Q: The target is the ferrous iron transporter FeoA-like domain-containing protein from Helicobacter.

Target sequence: MTINSLKDGEYGVIARIDANEKMRERLFSFGLVKSSHIKRVKSSLGGSTILVEIDRSCVALRAEEAESIIIQKG

Starting nanobody: EVQLLESGGGLVQAGDSLRLSCAASGRTSSIAVTGWFRQAPGKEREFVAAIMLKLGLSYYADSVKGRFTISRDNAKNTVYLQMNSLKPEDTAIYYCAADVGDEYIISRRASDYDYWGQGTQVTVSS

Backbone model:
């Protein structure tokens, strides 16, 4: 499942990132890696951007980036 | 090169509301994120809330979620913190802070913010 399957306030653990190398490197720079705990906070109006909480930061992901992140709930 | 000026602090009773303002001047186009931190005596500055100025997305500390609302008026270079249902534990000096870094990231660490206001006192009595 992906971040898009979570409701606002729900958590997941990143199982893998199915993205091209450029996108994966950008996500790594935010701390988004396998085994990271990630919480969905909310999405923008229109749904083009999803706000997630990781570690010490809150990051705005584009929908394409969020679809690339495969998670395991709980 | 960026100046921040907080206003709106004061003494209120528990349950009251208060609205803080943070007016930015100088190189305001460089600001990516504006946030609020607070500091009670003997404690470190604690993250309260922040907003991504371009994207309009906001993030809140758990202790204020549902009671505080951060908003922006980019035309006035001003960010607001509406504080409802105030509690004595909200008593602190509230600081406005600006991060000129990545517009897609809100940090909860005070050390990641480049510019700071002088602070405004909020005191909530029972």
């Amino acid at each position: 499942m992906t971040i898009n399957s979570l409701k606002d306030g729900e958590y997941g653990v990143i199982a893998r990132i199915d993205a091209n190398e450029k996108m994966r490197e950008r996500l790594f720079s935010f701390g988004l890696v396998k085994s990271s705990h990630i919480k969905r906070v909310k999405s923008s109006l229109g749904g083009s951007t999803i706000l997630v909480e990781i570690d010490r930061s809150c990051v705005a992901l584009r929908a394409e980036e969020a679809e690339s992140i495969i998670i395991q709930k709980g | 090169e960026v100046q921040l000026l907080e206003s709106g602090g004061g003494l209120v009773q528990a349950g009251d509301s208060l609205r803080l303002s943070c007016a930015a001047s100088g190189r305001t186009s460089s600001i990516a994120v504006t946030g609020w931190f607070r500091q009670a005596p003997g404690k470190e500055r604690e993250f309260v809330a922040a907003i991504m100025l371009k994207l309009g997305l906001s993030y809140y500390a758990d202790s204020v979620k549902g009671r505080f609302t951060i908003s922006r008026d980019n035309a006035k270079n001003t960010v607001y913190l509406q504080m409802n249902s105030l509690k004595p534990e909200d008593t602190a000096i509230y600081y406005c802070a600006a991060d000129v870094g990545d517009e897609y990231i809100i940090s909860r660490r005070a050390s990641d913010y480049d510019y700071w206001g002088q602070g405004t006192q909020v005191t909530v009595s029972s």

A: Everything said here about structures and binding is computationally predicted rather than measured.

Q: Counting sequentially along each chain, the first step is Ile105→Val + Arg108→Thr, in the nanobody's CDR3. What happens?

A: The starting design cannot be placed reliably, so neither old residue has known partners. The variant is predicted to bind better and becomes the template. Val105 rests against the target's Phe30 and Val59, while Thr108 hydrogen-bonds to the backbone of target Arg56. Removing a positive charge near that arginine may help, but the swaps cannot be credited separately.

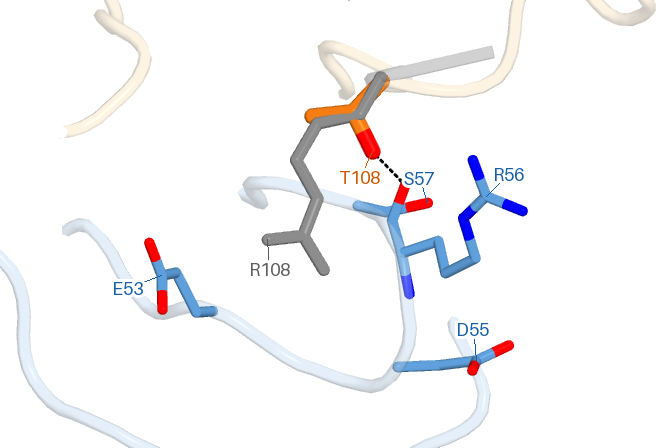
Arg108→Thr beside target Glu53, Asp55, Arg56 and Ser57, with the old side chain gray, the new one orange and the target's residues blue. In every panel, a dashed line is a polar contact in that particular model; the description keeps to bonds found in a majority of the models.

Q: What about Val105→Phe + Ser107→Tyr, also in CDR3?

A: Val105 lies against target Phe30 and Val59, and Ser107 grazes target Arg56 and Ser57. By the score the variant is far inferior. It has no dependable placement, perhaps because the rings are too bulky for a stretch running so close to the target.

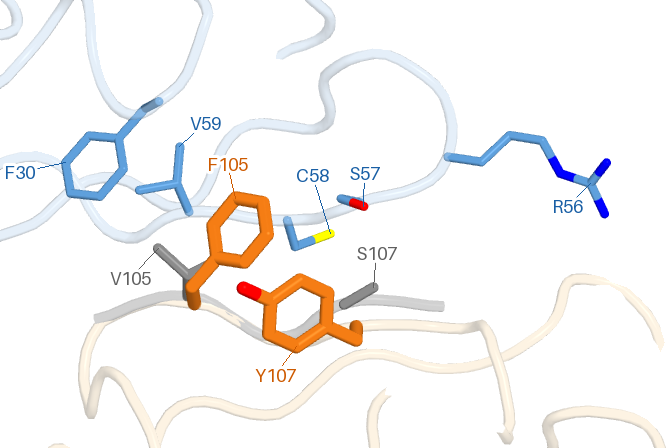
Val105→Phe + Ser107→Tyr with target Phe30 and Arg56 through Val59.

Q: How does Leu57→Tyr + Tyr104→Gln fare?

A: Leu57, in CDR2, only brushes target Ser44, Thr49 and Ala60. Tyr104, in CDR3, contacts target Ala60 and pairs with its backbone. Predicted binding improves, and both swaps are kept. Tyr57 spreads over target Ser43, Leu45, Thr49, Leu51 and Ala60. Gln104 retains the backbone pairing, meets target Phe30 and hydrogen-bonds to target Arg26 and Glu65. Either could matter: the ring covers more surface, and the amide can both donate and accept hydrogen bonds among charged neighbors.

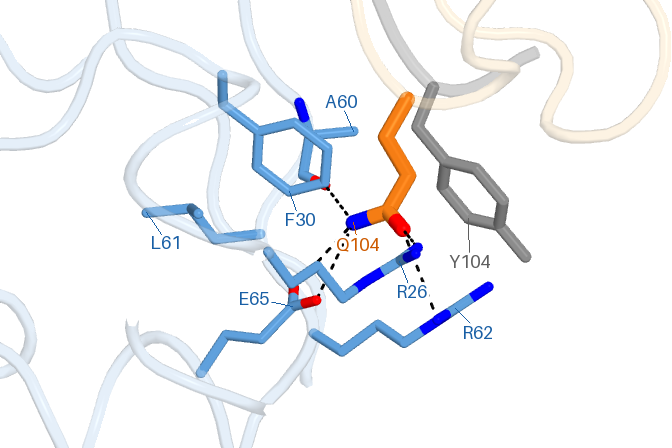
Tyr104→Gln among target Arg26, Phe30, Ala60, Arg62 and Glu65.

Q: And Ala32→Lys, in CDR1?

A: Ala32 has no lasting contact with the target. The swap is superior by the score and enters the template. Lys32 finds no regular partner either, so the contacts do not explain the gain.

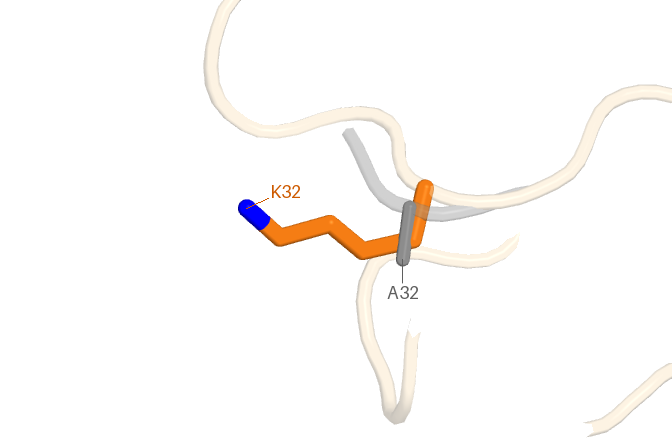
Ala32→Lys, with no target residue near enough to draw.

Q: What comes of Tyr57→Trp + Ile106→Asn?

A: Tyr57 covers target Ser43, Leu45, Thr49 and Leu51, and in this template hydrogen-bonds to Thr49. Ile106, in CDR3, pairs backbones with target Cys58. The variant is predicted to bind far worse, and its position becomes uncertain. Tryptophan is larger and lacks the hydroxyl, while asparagine generally favors an extended strand less than isoleucine does. Either might be responsible.

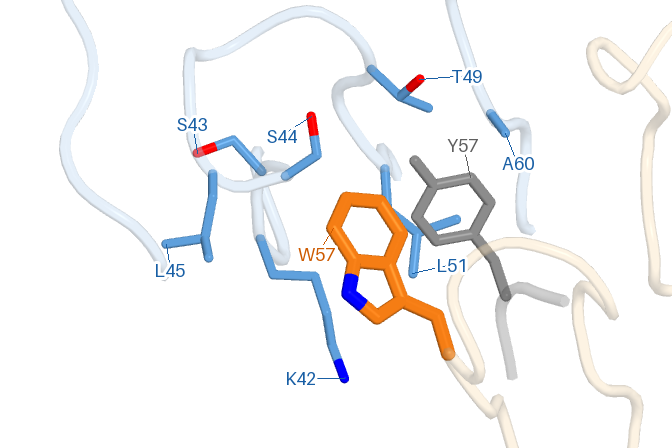
Tyr57→Trp near target Ser43, Leu45, Thr49 and Leu51.

Q: What does Ser58→Ala do in CDR2?

A: Ser58 just grazes target Leu51. The score is essentially unchanged, so the template keeps serine. Ala58 makes no consistent contact, which suggests the hydroxyl contributes little here.

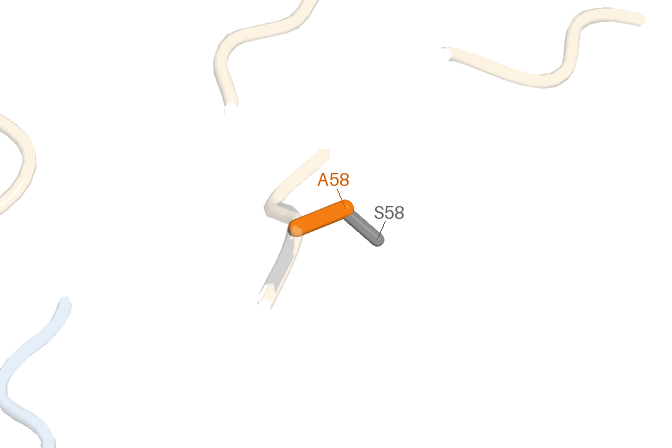
Ser58→Ala, with no target residue within drawing range.

Q: Now take Leu55→Val + Tyr57→Phe, both in CDR2.

A: Leu55 lightly touches target Leu45 and Ala60, and Tyr57 has its broad contact and its bond to target Thr49. This pair is far inferior by the score. Val55 falls out of contact. Phe57 still lies against target Ser44, Thr49, Leu51 and Ala60, but without the hydrogen bond. The nanobody's Asp102 also loses a salt bridge to target Arg26, so trimming CDR2 may disturb the fit as far away as CDR3.

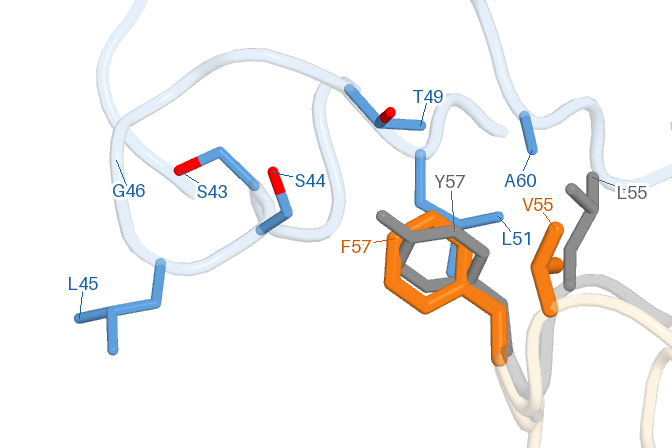
Tyr57→Phe + Leu55→Val facing target Ser43 through Gly46, Thr49, Leu51 and Ala60.

Q: What follows from Met52→Leu + Gln104→Gly + Ile106→Met?

A: Met52, in CDR2, leans on target Ala60. Gln104 hydrogen-bonds to target Arg26, Arg62, Glu65 and the Ala60 backbone, and touches Phe30. Ile106 pairs with target Cys58. Predicted binding is much worse, with no trustworthy arrangement of the complex. Losing the glutamine's network is the likeliest cause, though this step does not isolate it.

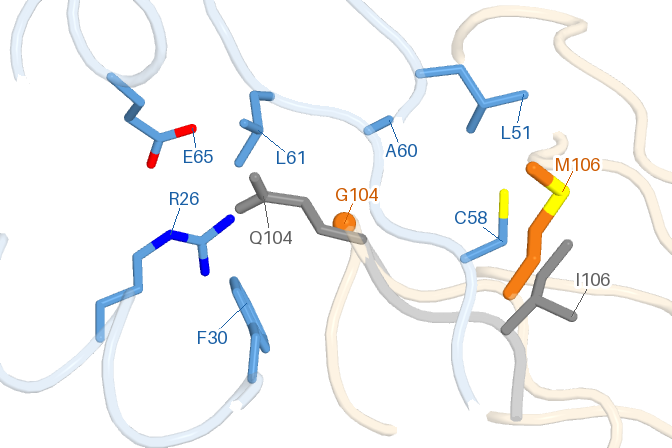
Gln104→Gly + Ile106→Met with target Arg26, Phe30, Cys58, Ala60 and Glu65.

Q: How about Tyr57→Gln + Arg109→Gly?

A: Tyr57 sits on the target patch around Thr49 and Leu51, while Arg109, in CDR3, lies along target Arg56. The result is far inferior by the score, and the nanobody no longer docks convincingly. Glutamine offers no flat ring and glycine no side chain, so the binder plausibly loses support at two separate places.

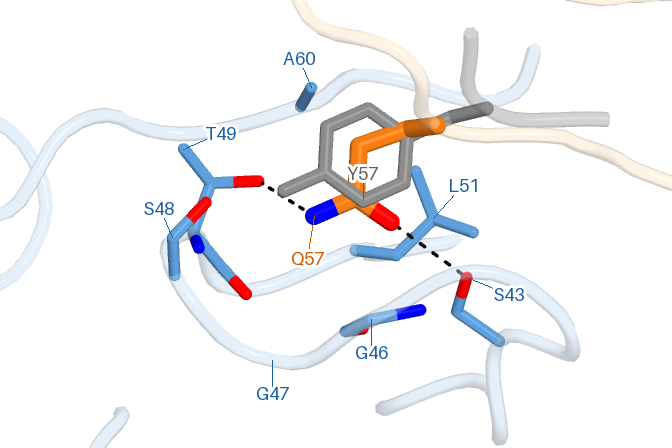
Tyr57→Gln near target Ser43, Gly46, Thr49, Leu51 and Ala60.

Q: And Tyr57→Lys on its own?

A: Again the old ring covers target Ser43, Leu45, Thr49 and Leu51, with a bond to Thr49. Lysine is predicted to bind far worse, leaving the placement unresolved. This isolates position 57: a flexible, charged chain seems a poor substitute for a ring on a patch of leucines and small polar residues.

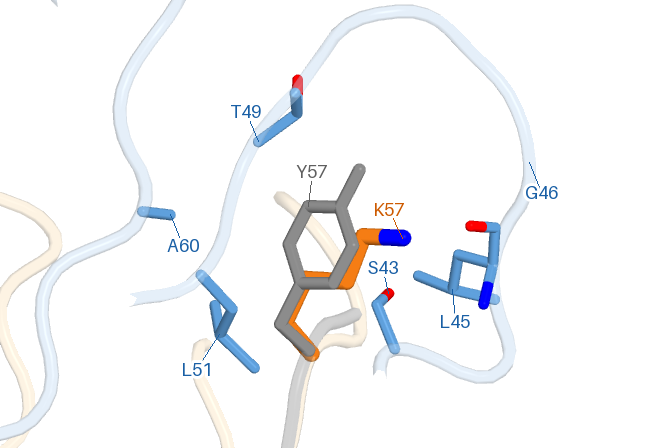
Tyr57→Lys, overlaid on the template's pose, with target Ser43, Leu45, Thr49 and Leu51.

Q: What is the effect of Asp99→Glu + Thr108→Gly, in CDR3?

A: Asp99 has no regular target partner. Thr108 touches target Arg56 and hydrogen-bonds to its backbone. The pair is superior by the score and is carried forward. Glu99 stays out of contact, and Gly108 keeps the backbone pairing, so that bond needs no side chain. The nanobody's Arg109 gains a hydrogen bond to the backbone of target Asp55, possibly because glycine lets the loop adjust. The nanobody's framework Lys65 also comes near target Lys39, a like-charge pairing that is apparently tolerated.

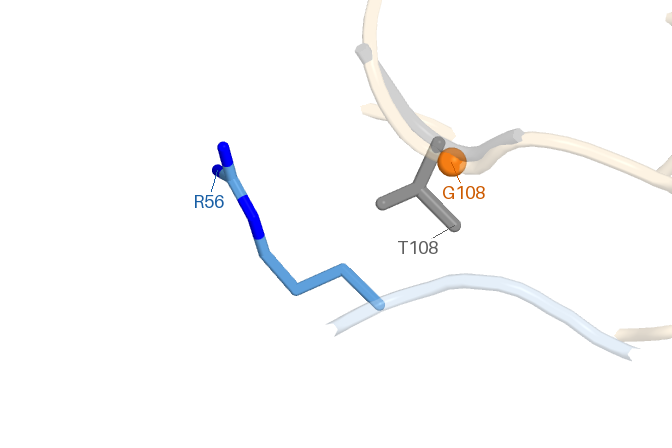
Thr108→Gly next to target Arg56.

Q: What happens with Tyr57→Phe + Tyr59→Phe, in CDR2?

A: Tyr57 hydrogen-bonds to target Thr49. Tyr59 hydrogen-bonds to target Glu53 and lies against Glu53, Ser57 and Cys58 there. The variant is predicted to bind worse. Both rings keep most of their contacts, but both hydrogen bonds vanish, as do bonds that the nanobody's Ser58 makes to target Ser44 in this template. The hydroxyls probably help position CDR2, although their separate shares are unknown.

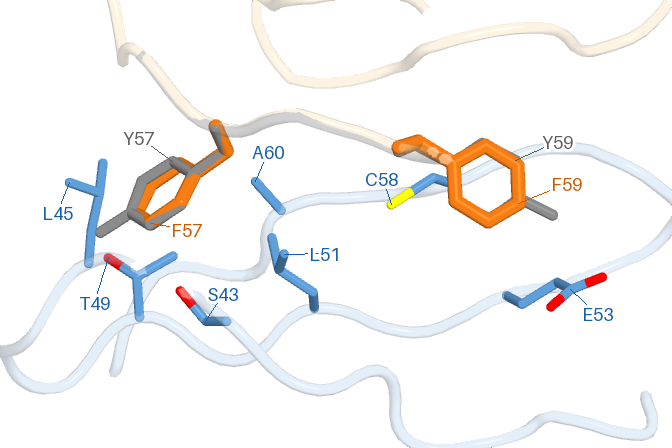
Tyr57→Phe + Tyr59→Phe against target Leu45, Thr49, Leu51, Glu53 and Cys58.

Q: And Asp102→Phe + Ile106→Gln, in CDR3?

A: Asp102 forms a salt bridge with target Arg26 and touches Phe30, while Ile106 pairs backbones with target Cys58. By the score this is much inferior, and no reliable complex emerges. Phenylalanine cannot balance the arginine's charge, and glutamine may support the paired strand less well.

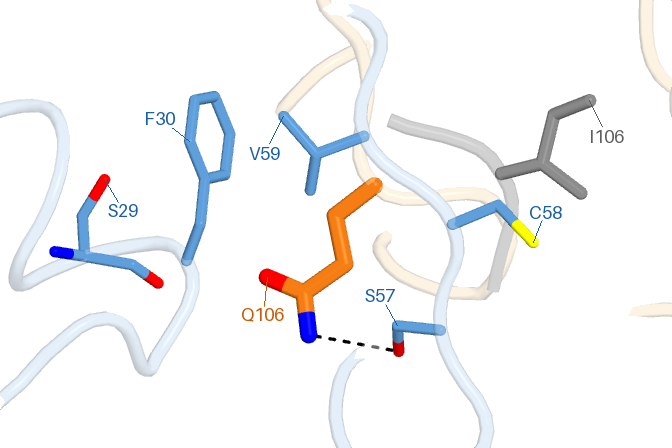
Ile106→Gln near target Ser29, Phe30, Ser57, Cys58 and Val59.

Q: How does CDR2 take Met52→Leu + Lys54→Arg + Ser58→Ala?

A: Met52 leans on target Ala60, Lys54 has no lasting partner, and Ser58 hydrogen-bonds to target Ser44. The combination is predicted to bind better and becomes the template. Leu52 only skims target Ala60, Arg54 stays free, and Ala58 gives up the bonds for a light touch on target Leu51. The nanobody's Tyr57, however, gains a hydrogen bond to the backbone of target Gly46. A small resettling of the loop may explain the gain, but no single swap can claim it, and Ser58→Ala alone was neutral earlier.

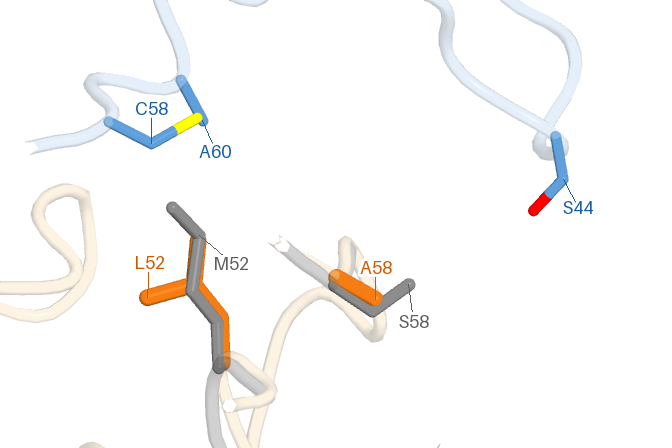
Ser58→Ala + Met52→Leu with target Ser44, Cys58 and Ala60.

Q: What about Gly56→Tyr + Arg109→Tyr?

A: Gly56, in CDR2, brushes target Leu45. Arg109 forms a salt bridge with target Asp55, hydrogen-bonds to target Ser57 and lies along target Arg56 despite their shared charge. The variant proves far inferior by the score. Tyr56 finds no stable partner, and Tyr109 trades the salt bridge for a neutral hydrogen bond to Asp55. The nanobody's Tyr57 also loses its bonds to target Gly46 and Thr49, so replacing the neighboring glycine may distort CDR2.

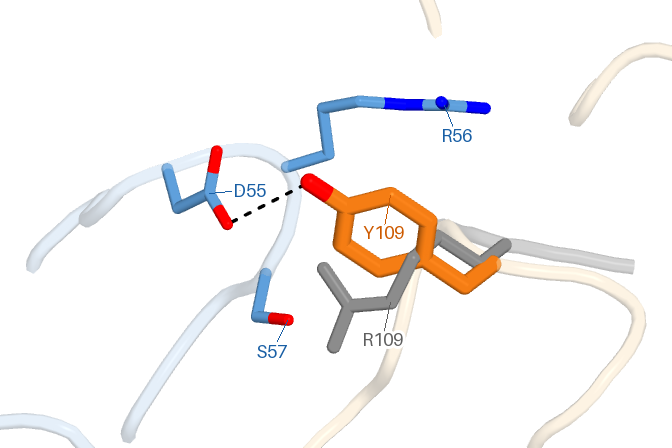
Arg109→Tyr beside target Asp55, Arg56 and Ser57.

Q: What does Gln104→Gly do by itself?

A: Gln104 links target Arg26, Arg62, Glu65 and the Ala60 backbone, and rests on Phe30. Without its side chain, the design is predicted to bind far worse and cannot be placed with confidence. Glycine could in principle still pair backbones, but it removes the amide and loosens the loop. That alone could account for the earlier decline involving this swap.

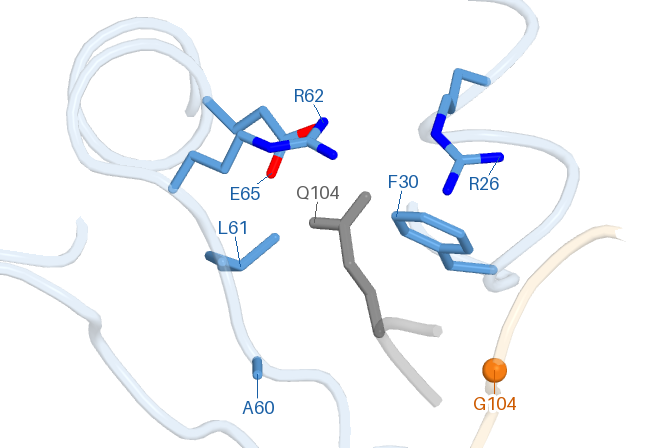
Gln104→Gly, overlaid on the template's pose, with target Arg26, Phe30, Ala60, Arg62 and Glu65.

Q: And Leu55→Ile + Tyr59→Asn?

A: Leu55 grazes target Leu45 and Ala60. Tyr59 bonds to target Glu53 and covers target Ser57 and Cys58. The score marks this as far inferior, and the docking turns uncertain. Asparagine is probably too short to do the tyrosine's work. Branching near the backbone at 55 could also hurt, since valine there belonged to another poor variant.

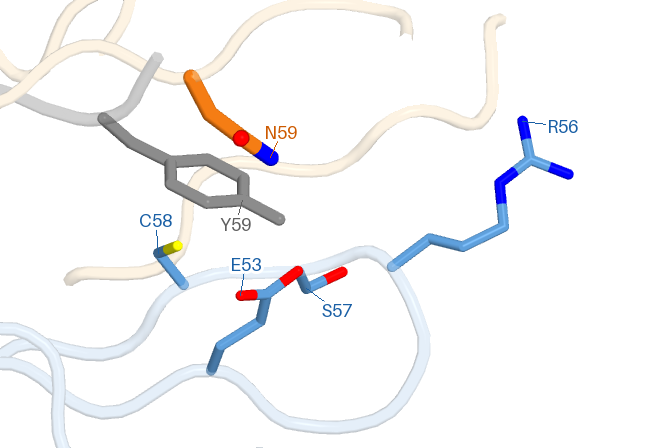
Tyr59→Asn near target Glu53, Arg56, Ser57 and Cys58.

Q: What comes of Tyr57→Ile + Asp102→Val + Ser107→Thr?

A: Tyr57 covers its patch and bonds to target Gly46 and Thr49. Asp102 pairs with target Arg26, and Ser107 skims target Arg56 and Ser57. Predicted binding is far worse. Ile57 reaches only target Leu51, Val102 loses contact, and Thr107 behaves much like serine. The nanobody's Arg109 also leaves target Arg56. The missing ring and salt bridge are the likely costs.

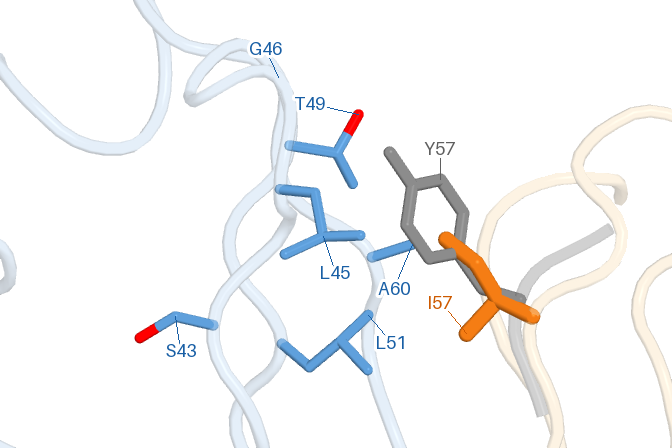
Tyr57→Ile facing target Ser43, Leu45, Gly46, Thr49 and Leu51.

Q: How does Tyr57→Leu + Ile106→Met + Gly108→Phe fare?

A: Tyr57 holds the same patch, while Ile106 and Gly108 pair backbones with target Cys58 and Arg56. The variant is inferior by the score. Both pairings survive, Met106 adds contact with Cys58, and Phe108 spreads across target Glu53, Arg56, Ser57 and Cys58. But Leu57 touches only target Leu45, and the nanobody's Arg109 loses its salt bridge to target Asp55. The added surface apparently does not repay those losses.

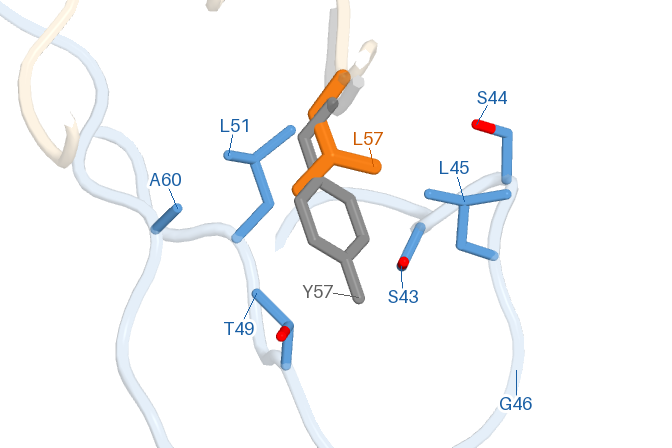
Tyr57→Leu near target Ser43 through Gly46, Thr49 and Leu51.

Q: Which design is best overall?

A: It is the template carrying Ala32→Lys + Met52→Leu + Lys54→Arg + Leu57→Tyr + Ser58→Ala + Asp99→Glu + Tyr104→Gln + Ile105→Val + Arg108→Gly. It is predicted to bind far better than the start, with a confidently modelled interface.

Final nanobody: EVQLLESGGGLVQAGDSLRLSCAASGRTSSIKVTGWFRQAPGKEREFVAAILLRLGYAYYADSVKGRFTISRDNAKNTVYLQMNSLKPEDTAIYYCAAEVGDEQVISGRASDYDYWGQGTQVTVSS

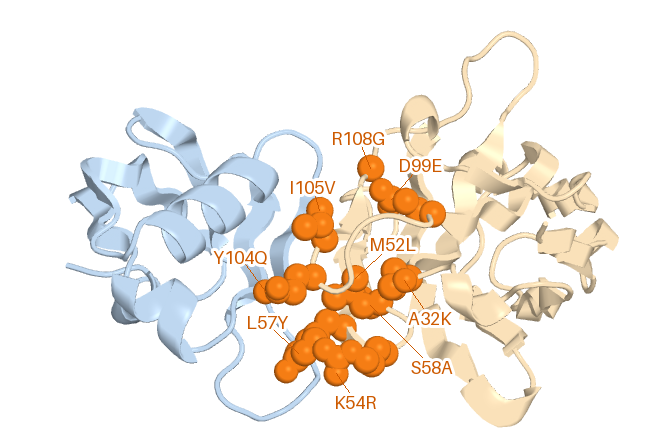
The whole final complex, with the target pale blue, the nanobody pale orange and side chains that differ from the start as orange spheres.

Q: What does this target want from a binder?

A: The predictions favor a CDR3 whose backbone pairs with target Ala60, Cys58 and Arg56, through binder positions 104, 106 and 108. Glutamine at 104 ties together target Arg26, Arg62 and Glu65. A compact valine at 105 suits target Phe30 and Val59, while 108 needs no side chain. Complementary charges flank this stretch, with the binder's Asp102 facing target Arg26 and its Arg109 facing target Asp55.

In CDR2, they favor tyrosines that supply both a ring and a hydroxyl: one at 57 for target Leu45, Gly46, Thr49 and Leu51, and one at 59 for target Glu53.

The clearest things to avoid, each tested alone, are lysine at 57 and glycine at 104. Combined swaps also argue against other replacements for either tyrosine, breaking the salt bridges, polar residues at 106, and large rings at 56, 105 or 107.